# Substitutions in a helical minibinder against a DUF3263 domain-containing protein

A tyrosine projects from a helix of the target, a DUF3263 domain-containing protein, with a small nonpolar patch beside it and a group of arginines nearby. A 91-residue minibinder is modelled against this surface. Every structure and binding outcome described here is computed rather than measured.

Target sequence: MPDMESQQRDGGAQQGGLSERQRAVLALERRSWPAPGAKERAIREQLGMVPVRYYQLLNALIDDPRALAHDPVTVNRLRRIRESRRTER

Starting binder sequence: SIEEVIEILKEIEKIVQEPIDFLEAVQEYLDIKLDELEEKLEPYIGAEEAAEEVSKIRKKANKILNKPLSKFDKLLRILERLRRRMERIAA

A model of the two together, with the target as the first chain:
């Protein structure tokens, strides 16, 4: 059987099945960002991510039931926004 | 086996989901940069004209991006319908 602990992920400690990066992404989404450049700077500087990659990861993350369990208010809000955009296209 | 068919369909669904995730990420980031552009234009052309110019760009960009997204949505629905049919047969 494959060893679950031998799987290589982003190197962050996991909690509730989510990586440290995944939890940090949800934390950034939970915050309010009134200044337009502030969130992008946080993505680049605090997470070390290119913003397009951040939003790709976020899109996959909000479908993860472990993310819903971790932060249901944030995940449900983001799902509603995404569904609204998908309906318009 | 039917299980192999179901697994292949799941893999194809993941493949089709990748461009959807990418294009949606492009839409999100572009929308943010357009908000920034509007703010940066204001001192040069005024708030009303800045909003008008950015609105034109946003509408065109969304039209361009939503077209392939809609097509990938349709393909994904075809795959999901087939997979669900196979799962019912396997049940």
């Amino acid at each position: 059987m494959p060893d679950m602990e031998s799987q290589q992920r982003d190197g962050g400690a996991q909690q509730g099945g989510l990586s440290e990066r995944q939890r940090a992404v949800l934390a950034l989404e939970r915050r309010s960002w009134p200044a337009p450049g502030a969130k992008e700077r946080a993505i680049r500087e605090q997470l070390g991510m290119v913003p397009v990659r951040y939003y790709q990861l976020l899109n996959a993350l909000i479908d993860d039931p472990r993310a819903l369990a971790h932060d249901p208010v944030t995940v449900n809000r983001l799902r509603r926004i995404r569904e609204s955009r998908r309906t318009e296209r | 086996s039917i299980e192999e068919v179901i697994e292949i369909l799941k893999e194809i669904e993941k493949i089709v989901q990748e461009p959807i995730d990418f294009l949606e990420a492009v839409q999100e980031y572009l929308d943010i940069k357009l908000d920034e552009l509007e703010e940066k234009l204001e001192p040069y052309i005024g708030a009303e004209e800045a909003a008008e110019e950015v609105s034109k760009i946003r509408k065109k960009a969304n039209k361009i991006l939503n077209k392939p997204l809609s097509k990938f949505d349709k393909l994904l629905r075809i795959l999901e319908r087939l997979r669900r049919r196979m799962e019912r047969i396997a049940a």

Initially, the binder's first helix lays Ala25, Glu28 and Ile32 against target Tyr55, while its second helix meets target Arg89 through Asn66, Leu69 and Asp73. Each trial alters the working design, the best binder so far, and is judged against it.

## Aspartate 73 to glutamine

Here aspartate 73 to glutamine is examined, and predicted binding is essentially unaffected. Binder positions 73 and 24 lose their salt bridges to target Arg89, and two hydrogen bonds to target Asn59 disappear. Binder Gln27 and Asp31 now reach that arginine, which may compensate. The substitution is not kept.

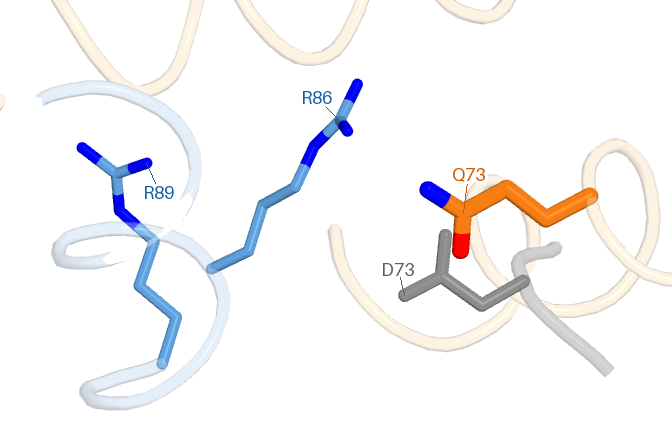
Aspartate 73 to glutamine, with the old side chain gray, the new one orange, and target Arg86 and Arg89 blue. Only one of the repeated predictions is pictured each time, with dashes for its possible hydrogen bonds; the discussion ignores those that don't recur across predictions.

## Tyrosine 29 to phenylalanine

For tyrosine 29 to phenylalanine, predicted binding is higher. Removing the hydroxyl costs this first-helix residue its hydrogen bonds to target Glu40 and Arg44, but the ring still rests on target Glu40, Pro51 and Val52 and adds Tyr55. Elsewhere, binder Asp31 pairs with target Arg85, and binder Phe22 leaves target Gln56. Nonpolar packing appears more valuable here than hydrogen bonding. Phe29 enters the working design.

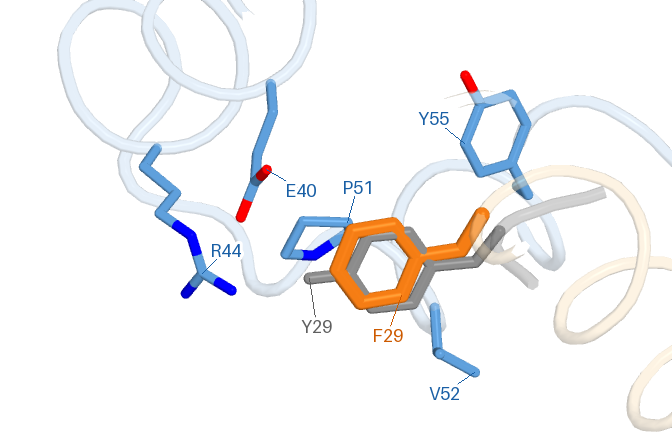
Tyrosine 29 to phenylalanine, with target Glu40, Arg44, Pro51, Val52 and Tyr55.

## Isoleucine 32 to arginine

After isoleucine 32 to arginine, modelled binding is greatly reduced. The isoleucine lies against target Tyr55, whereas the variant cannot be placed reliably on the target. A long, charged side chain is probably a poor replacement for a compact hydrocarbon beside this ring. Ile32 stays.

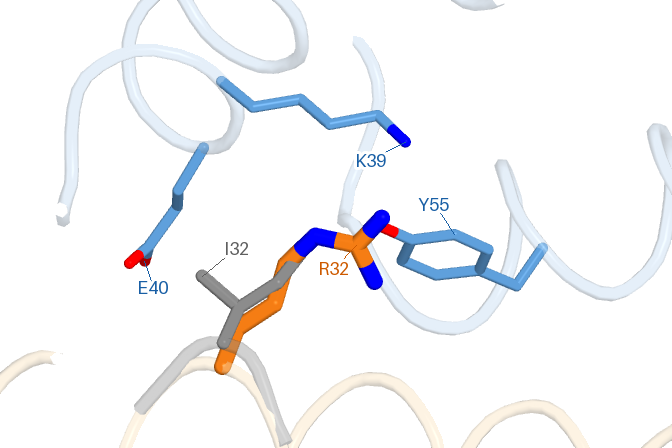
Isoleucine 32 to arginine, overlaid on the earlier pose near target Lys39, Glu40 and Tyr55.

## Asparagine 66 to glutamate

For this binder, asparagine 66 to glutamate is predicted to hinder binding severely. The asparagine sits against target Arg89, and no dependable complex emerges with glutamate. An acid might be expected to suit an arginine, and the contacts do not explain why this one fails. Asn66 is retained.

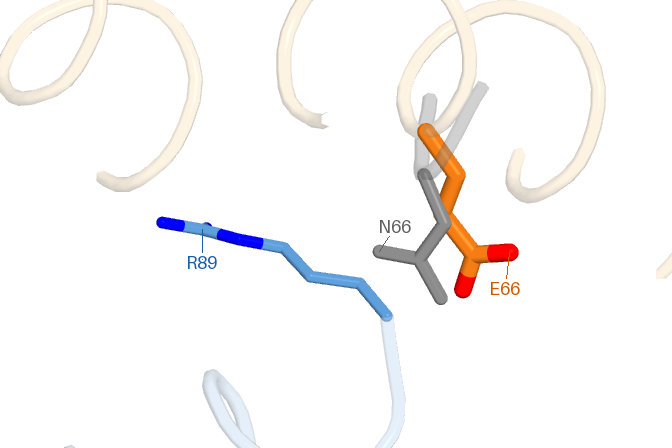
Asparagine 66 to glutamate, beside target Arg89.

## Glutamate 28 to leucine, aspartate 35 to leucine and glutamate 39 to valine

Here glutamate 28 to leucine, aspartate 35 to leucine and glutamate 39 to valine are examined together, and computed binding is diminished. Binder Leu28 keeps the contact with target Tyr55 but trades a salt bridge to target Arg85 for packing on Leu58, Asn59 and Ile62. Further along the first helix, Leu35 meets target Ile81, while position 39 loses target Pro36.

The binder shifts, giving up the hydrogen bond from its Asp21 to target Asn59 and the salt bridge from its Glu24 to target Arg86. The new nonpolar contacts seem not to repay the polar losses, although no single substitution can be blamed. None is kept.

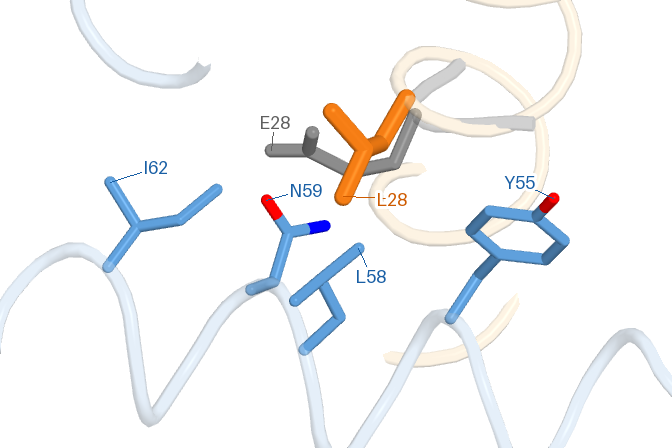
Glutamate 28 to leucine, with the old binder overlaid on the new pose near target Tyr55, Leu58, Asn59 and Ile62.

## Aspartate 21 to tyrosine

For aspartate 21 to tyrosine, predicted binding is higher. This first-helix aspartate offers only a hydrogen bond to target Asn59. Tyrosine bonds to Asn59 through its backbone, covers target Asn59, Ala60 and Asp63, and hydrogen bonds to Asp63. Its greater reach and neutral hydroxyl plausibly suit that acidic neighbour.

Binder Phe22 also regains target Gln56. Binder Glu24 loses its hydrogen bond to target Asn59 and its packing on Arg89, and binder Asp31 parts from target Arg85. Tyr21 is carried forward.

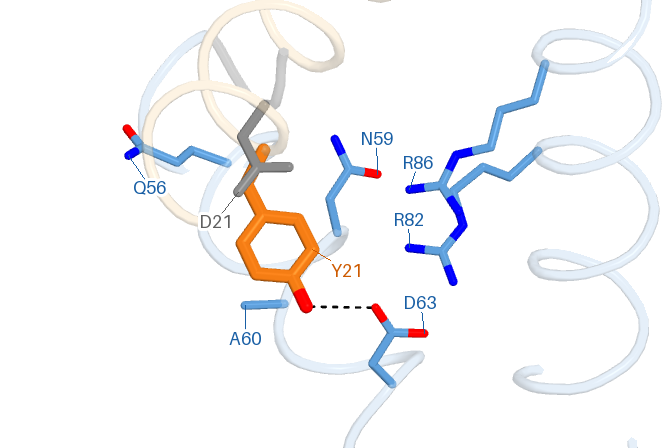
Aspartate 21 to tyrosine, with target Gln56, Asn59, Ala60 and Asp63.

## Glutamate 24 to lysine

After glutamate 24 to lysine, expected binding is sharply reduced. The first-helix glutamate bridges target Arg86 and Arg89, while the lysine variant has no well-defined placement. Reversing the charge probably turns attraction into repulsion. Glu24 stays.

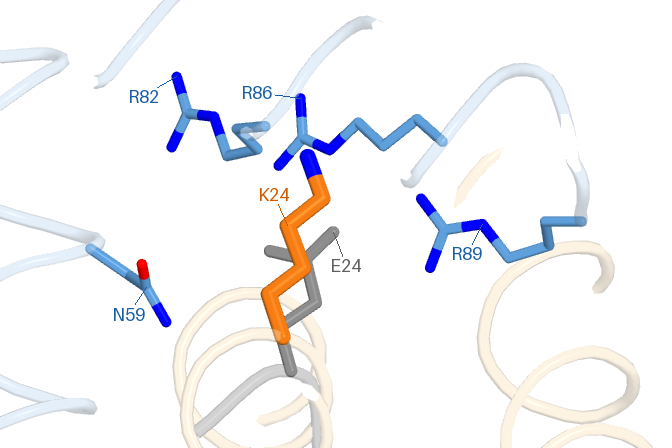
Glutamate 24 to lysine, overlaid on the earlier pose near target Asn59, Arg82, Arg86 and Arg89.

## Glutamate 18 to lysine, phenylalanine 22 to asparagine and alanine 25 to proline

Together, glutamate 18 to lysine, phenylalanine 22 to asparagine and alanine 25 to proline greatly hinder predicted binding. In the working design, Glu18 grazes target Gln56, Phe22 covers target Val52 and Gln56, and Ala25 fits against target Tyr55 and Gln56. The variant yields no trustworthy complex. Proline may distort the first helix and asparagine may forfeit aromatic packing, but these effects cannot be separated. All three are discarded.

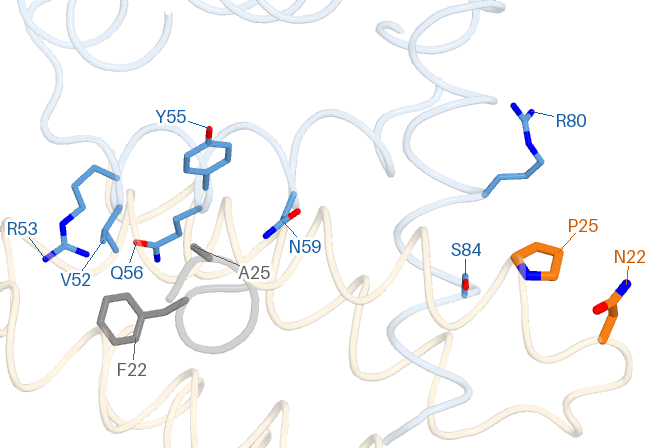
Alanine 25 to proline and phenylalanine 22 to asparagine, overlaid on the earlier pose near target Val52, Tyr55 and Gln56.

## Lysine 60 to alanine

Here lysine 60 to alanine is examined, and modelled binding is about the same. Neither side chain at this second-helix position touches the target consistently, which fits the result. Binder Glu28 gains a hydrogen bond to target Asn59 without evident benefit. The working design keeps Lys60.

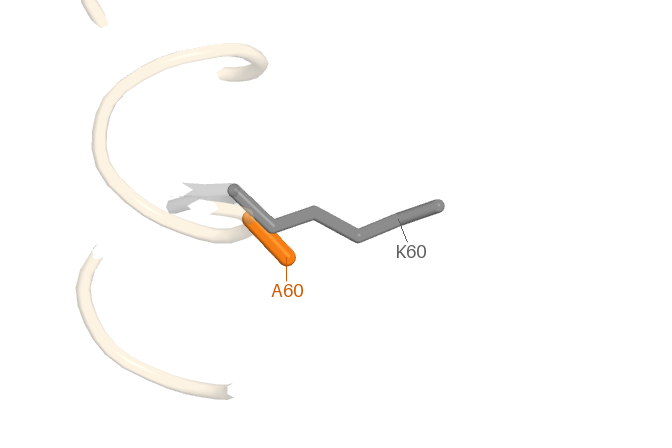
Lysine 60 to alanine, with no target residue close enough to draw.

## Leucine 69 to serine

For leucine 69 to serine, predicted binding is much lower. Leucine presses against target Arg89, and with serine the binder's position becomes uncertain. Arginine offers a hydrocarbon stem as well as a charge, and a small polar residue probably cannot cover it. Leu69 remains.

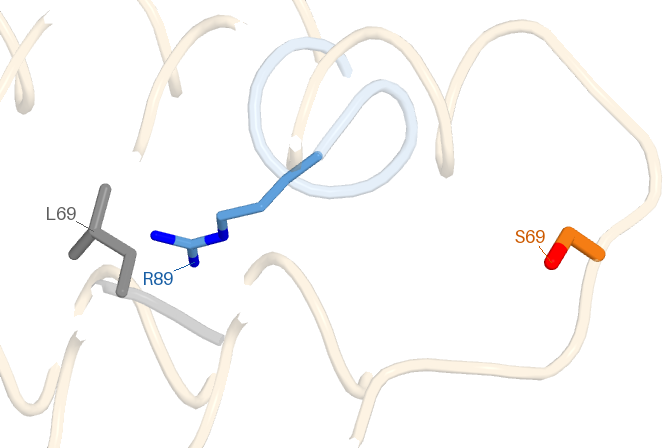
Leucine 69 to serine, overlaid on the earlier pose beside target Arg89.

## Alanine 25 to glycine, leucine 69 to aspartate and serine 70 to glutamate

After alanine 25 to glycine, leucine 69 to aspartate and serine 70 to glutamate, computed binding is greatly reduced, with no reliable arrangement of the chains. Glycine removes the methyl facing target Tyr55 and Gln56 and may loosen the helix. Aspartate replaces a nonpolar partner of target Arg89, which binder Ser70 only brushes. The previous trial suggests that losing the leucine could suffice, but this one isolates nothing. The set is dropped.

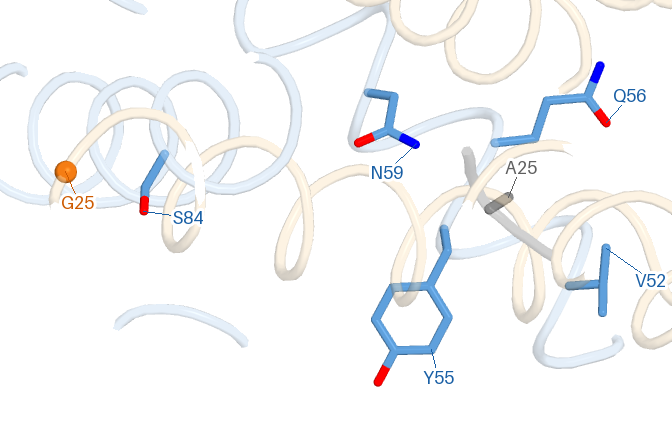
Alanine 25 to glycine, overlaid on the earlier pose near target Val52, Tyr55 and Gln56.

## Tyrosine 21 to threonine, leucine 69 to aspartate and aspartate 73 to glutamate

For this binder, tyrosine 21 to threonine, leucine 69 to aspartate and aspartate 73 to glutamate strongly hinder predicted binding. No credible complex results. Threonine is probably too short to reach target Asp63, and target Arg89 again loses its leucine partner, while the acid it pairs with is lengthened. Their individual shares are unresolved, and none is adopted.

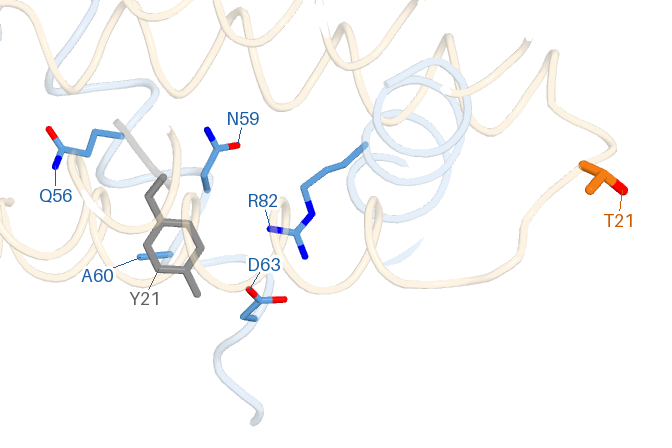
Tyrosine 21 to threonine, overlaid on the earlier pose near target Asn59, Ala60 and Asp63.

## Tyrosine 21 to leucine, alanine 25 to phenylalanine and asparagine 66 to glutamate

Here tyrosine 21 to leucine, alanine 25 to phenylalanine and asparagine 66 to glutamate are examined. Predicted binding is greatly diminished, and the binder finds no convincing position. Leucine cannot hydrogen bond to target Asp63, and phenylalanine may crowd target Tyr55 and Gln56. Since the glutamate near target Arg89 is already damaging alone, neither idea is established. The working design stands.

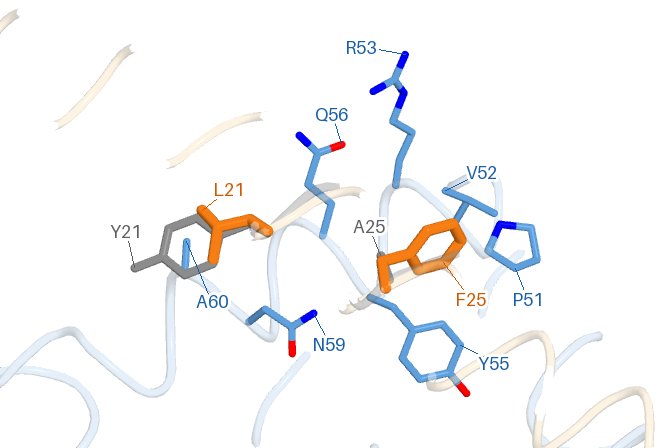
Tyrosine 21 to leucine and alanine 25 to phenylalanine, overlaid on the earlier pose near target Val52, Tyr55, Gln56, Asn59 and Ala60.

## Tyrosine 21 to tryptophan

For tyrosine 21 to tryptophan, modelled binding is lower. Tryptophan preserves the contacts with target Asn59, Ala60 and Asp63 and adds a hydrogen bond to the Asn59 backbone, so the contacts do not account for the decline. Tyr21 stays.

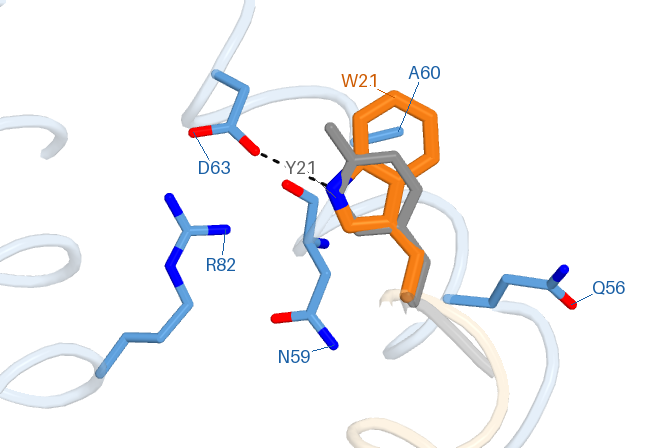
Tyrosine 21 to tryptophan, with target Asn59, Ala60, Asp63 and Arg82.

## Tyrosine 21 to histidine

After tyrosine 21 to histidine, predicted binding is much reduced. The smaller ring still meets target Asn59 and Ala60 but loses both packing and hydrogen bonding with Asp63. Reaching that aspartate seems important, although tryptophan shows that it is not the only factor. Histidine is not retained.

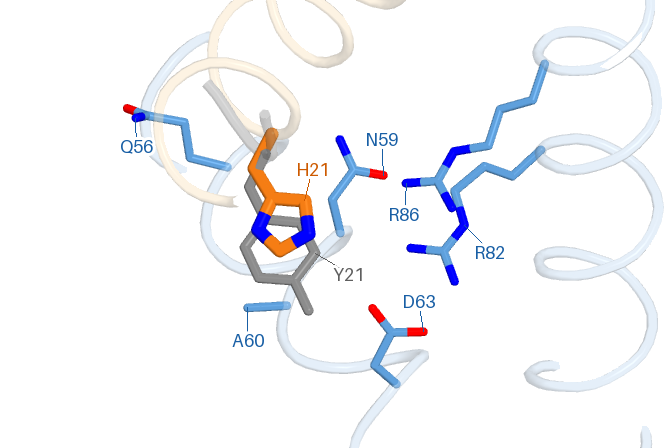
Tyrosine 21 to histidine, with target Gln56, Asn59, Ala60 and Asp63.

## Glutamate 18 to aspartate, phenylalanine 29 to valine and glutamate 80 to lysine

Together, glutamate 18 to aspartate, phenylalanine 29 to valine and glutamate 80 to lysine help predicted binding. Binder Val29 keeps target Pro51, Val52 and Tyr55 while withdrawing from the charged Glu40, perhaps a better match for a nonpolar side chain. Binder position 18 still only skims target Gln56, and position 80, on the second helix, makes no lasting contact before or after. The gain cannot be assigned to valine alone, and all three are kept.

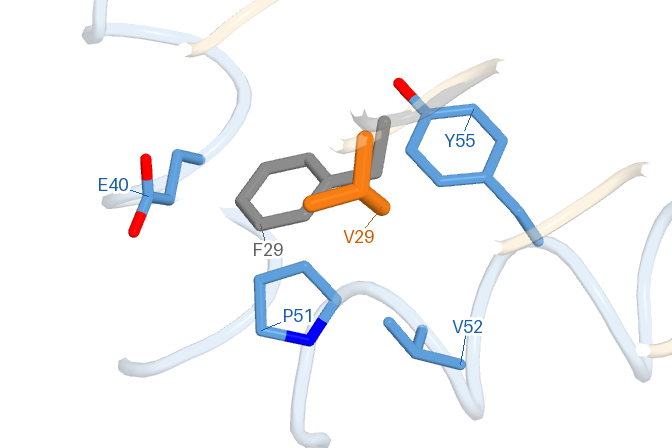
Phenylalanine 29 to valine, with target Glu40, Pro51, Val52 and Tyr55.

## The resulting design and the target's preferences

The best design carries Asp18, Tyr21, Val29 and Lys80, and its predicted binding is far better than that of the start, with a confidently modelled interface.

Final binder sequence: SIEEVIEILKEIEKIVQDPIYFLEAVQEVLDIKLDELEEKLEPYIGAEEAAEEVSKIRKKANKILNKPLSKFDKLLRILKRLRRRMERIAA

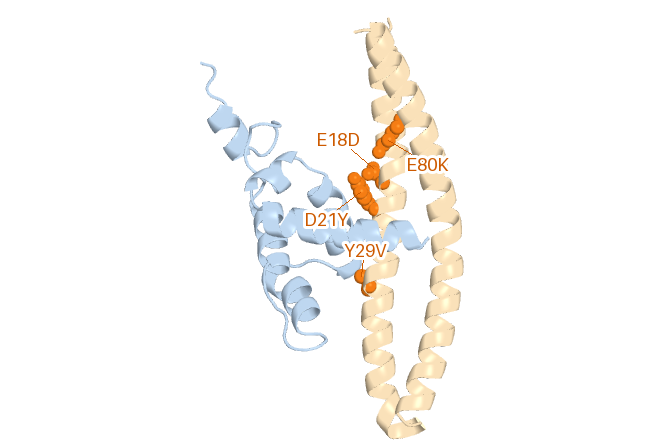
The final complex, with the target pale blue, the binder pale orange and side chains differing from the start as orange spheres.

The predictions favor a first helix that covers target Pro51, Val52 and Tyr55 with nonpolar side chains: Phe22, Ala25, Ile32, and valine or phenylalanine at position 29. Tyrosine is the preferred residue tried at binder position 21, where it reaches target Asp63. The target's arginines are met by binder acids, with Glu24 facing Arg86 and Arg89, and Glu28 and Asp31 facing Arg85, while binder Lys33 pairs with target Glu40. Around target Arg89, packing by binder Asn66 and Leu69 appears more important than the salt bridge from Asp73.

The predictions disfavor lysine at binder position 24, arginine at 32, glutamate at 66 and small polar residues at 69. They also caution against replacing Phe22, Ala25 or Glu28, although that evidence comes only from combined substitutions.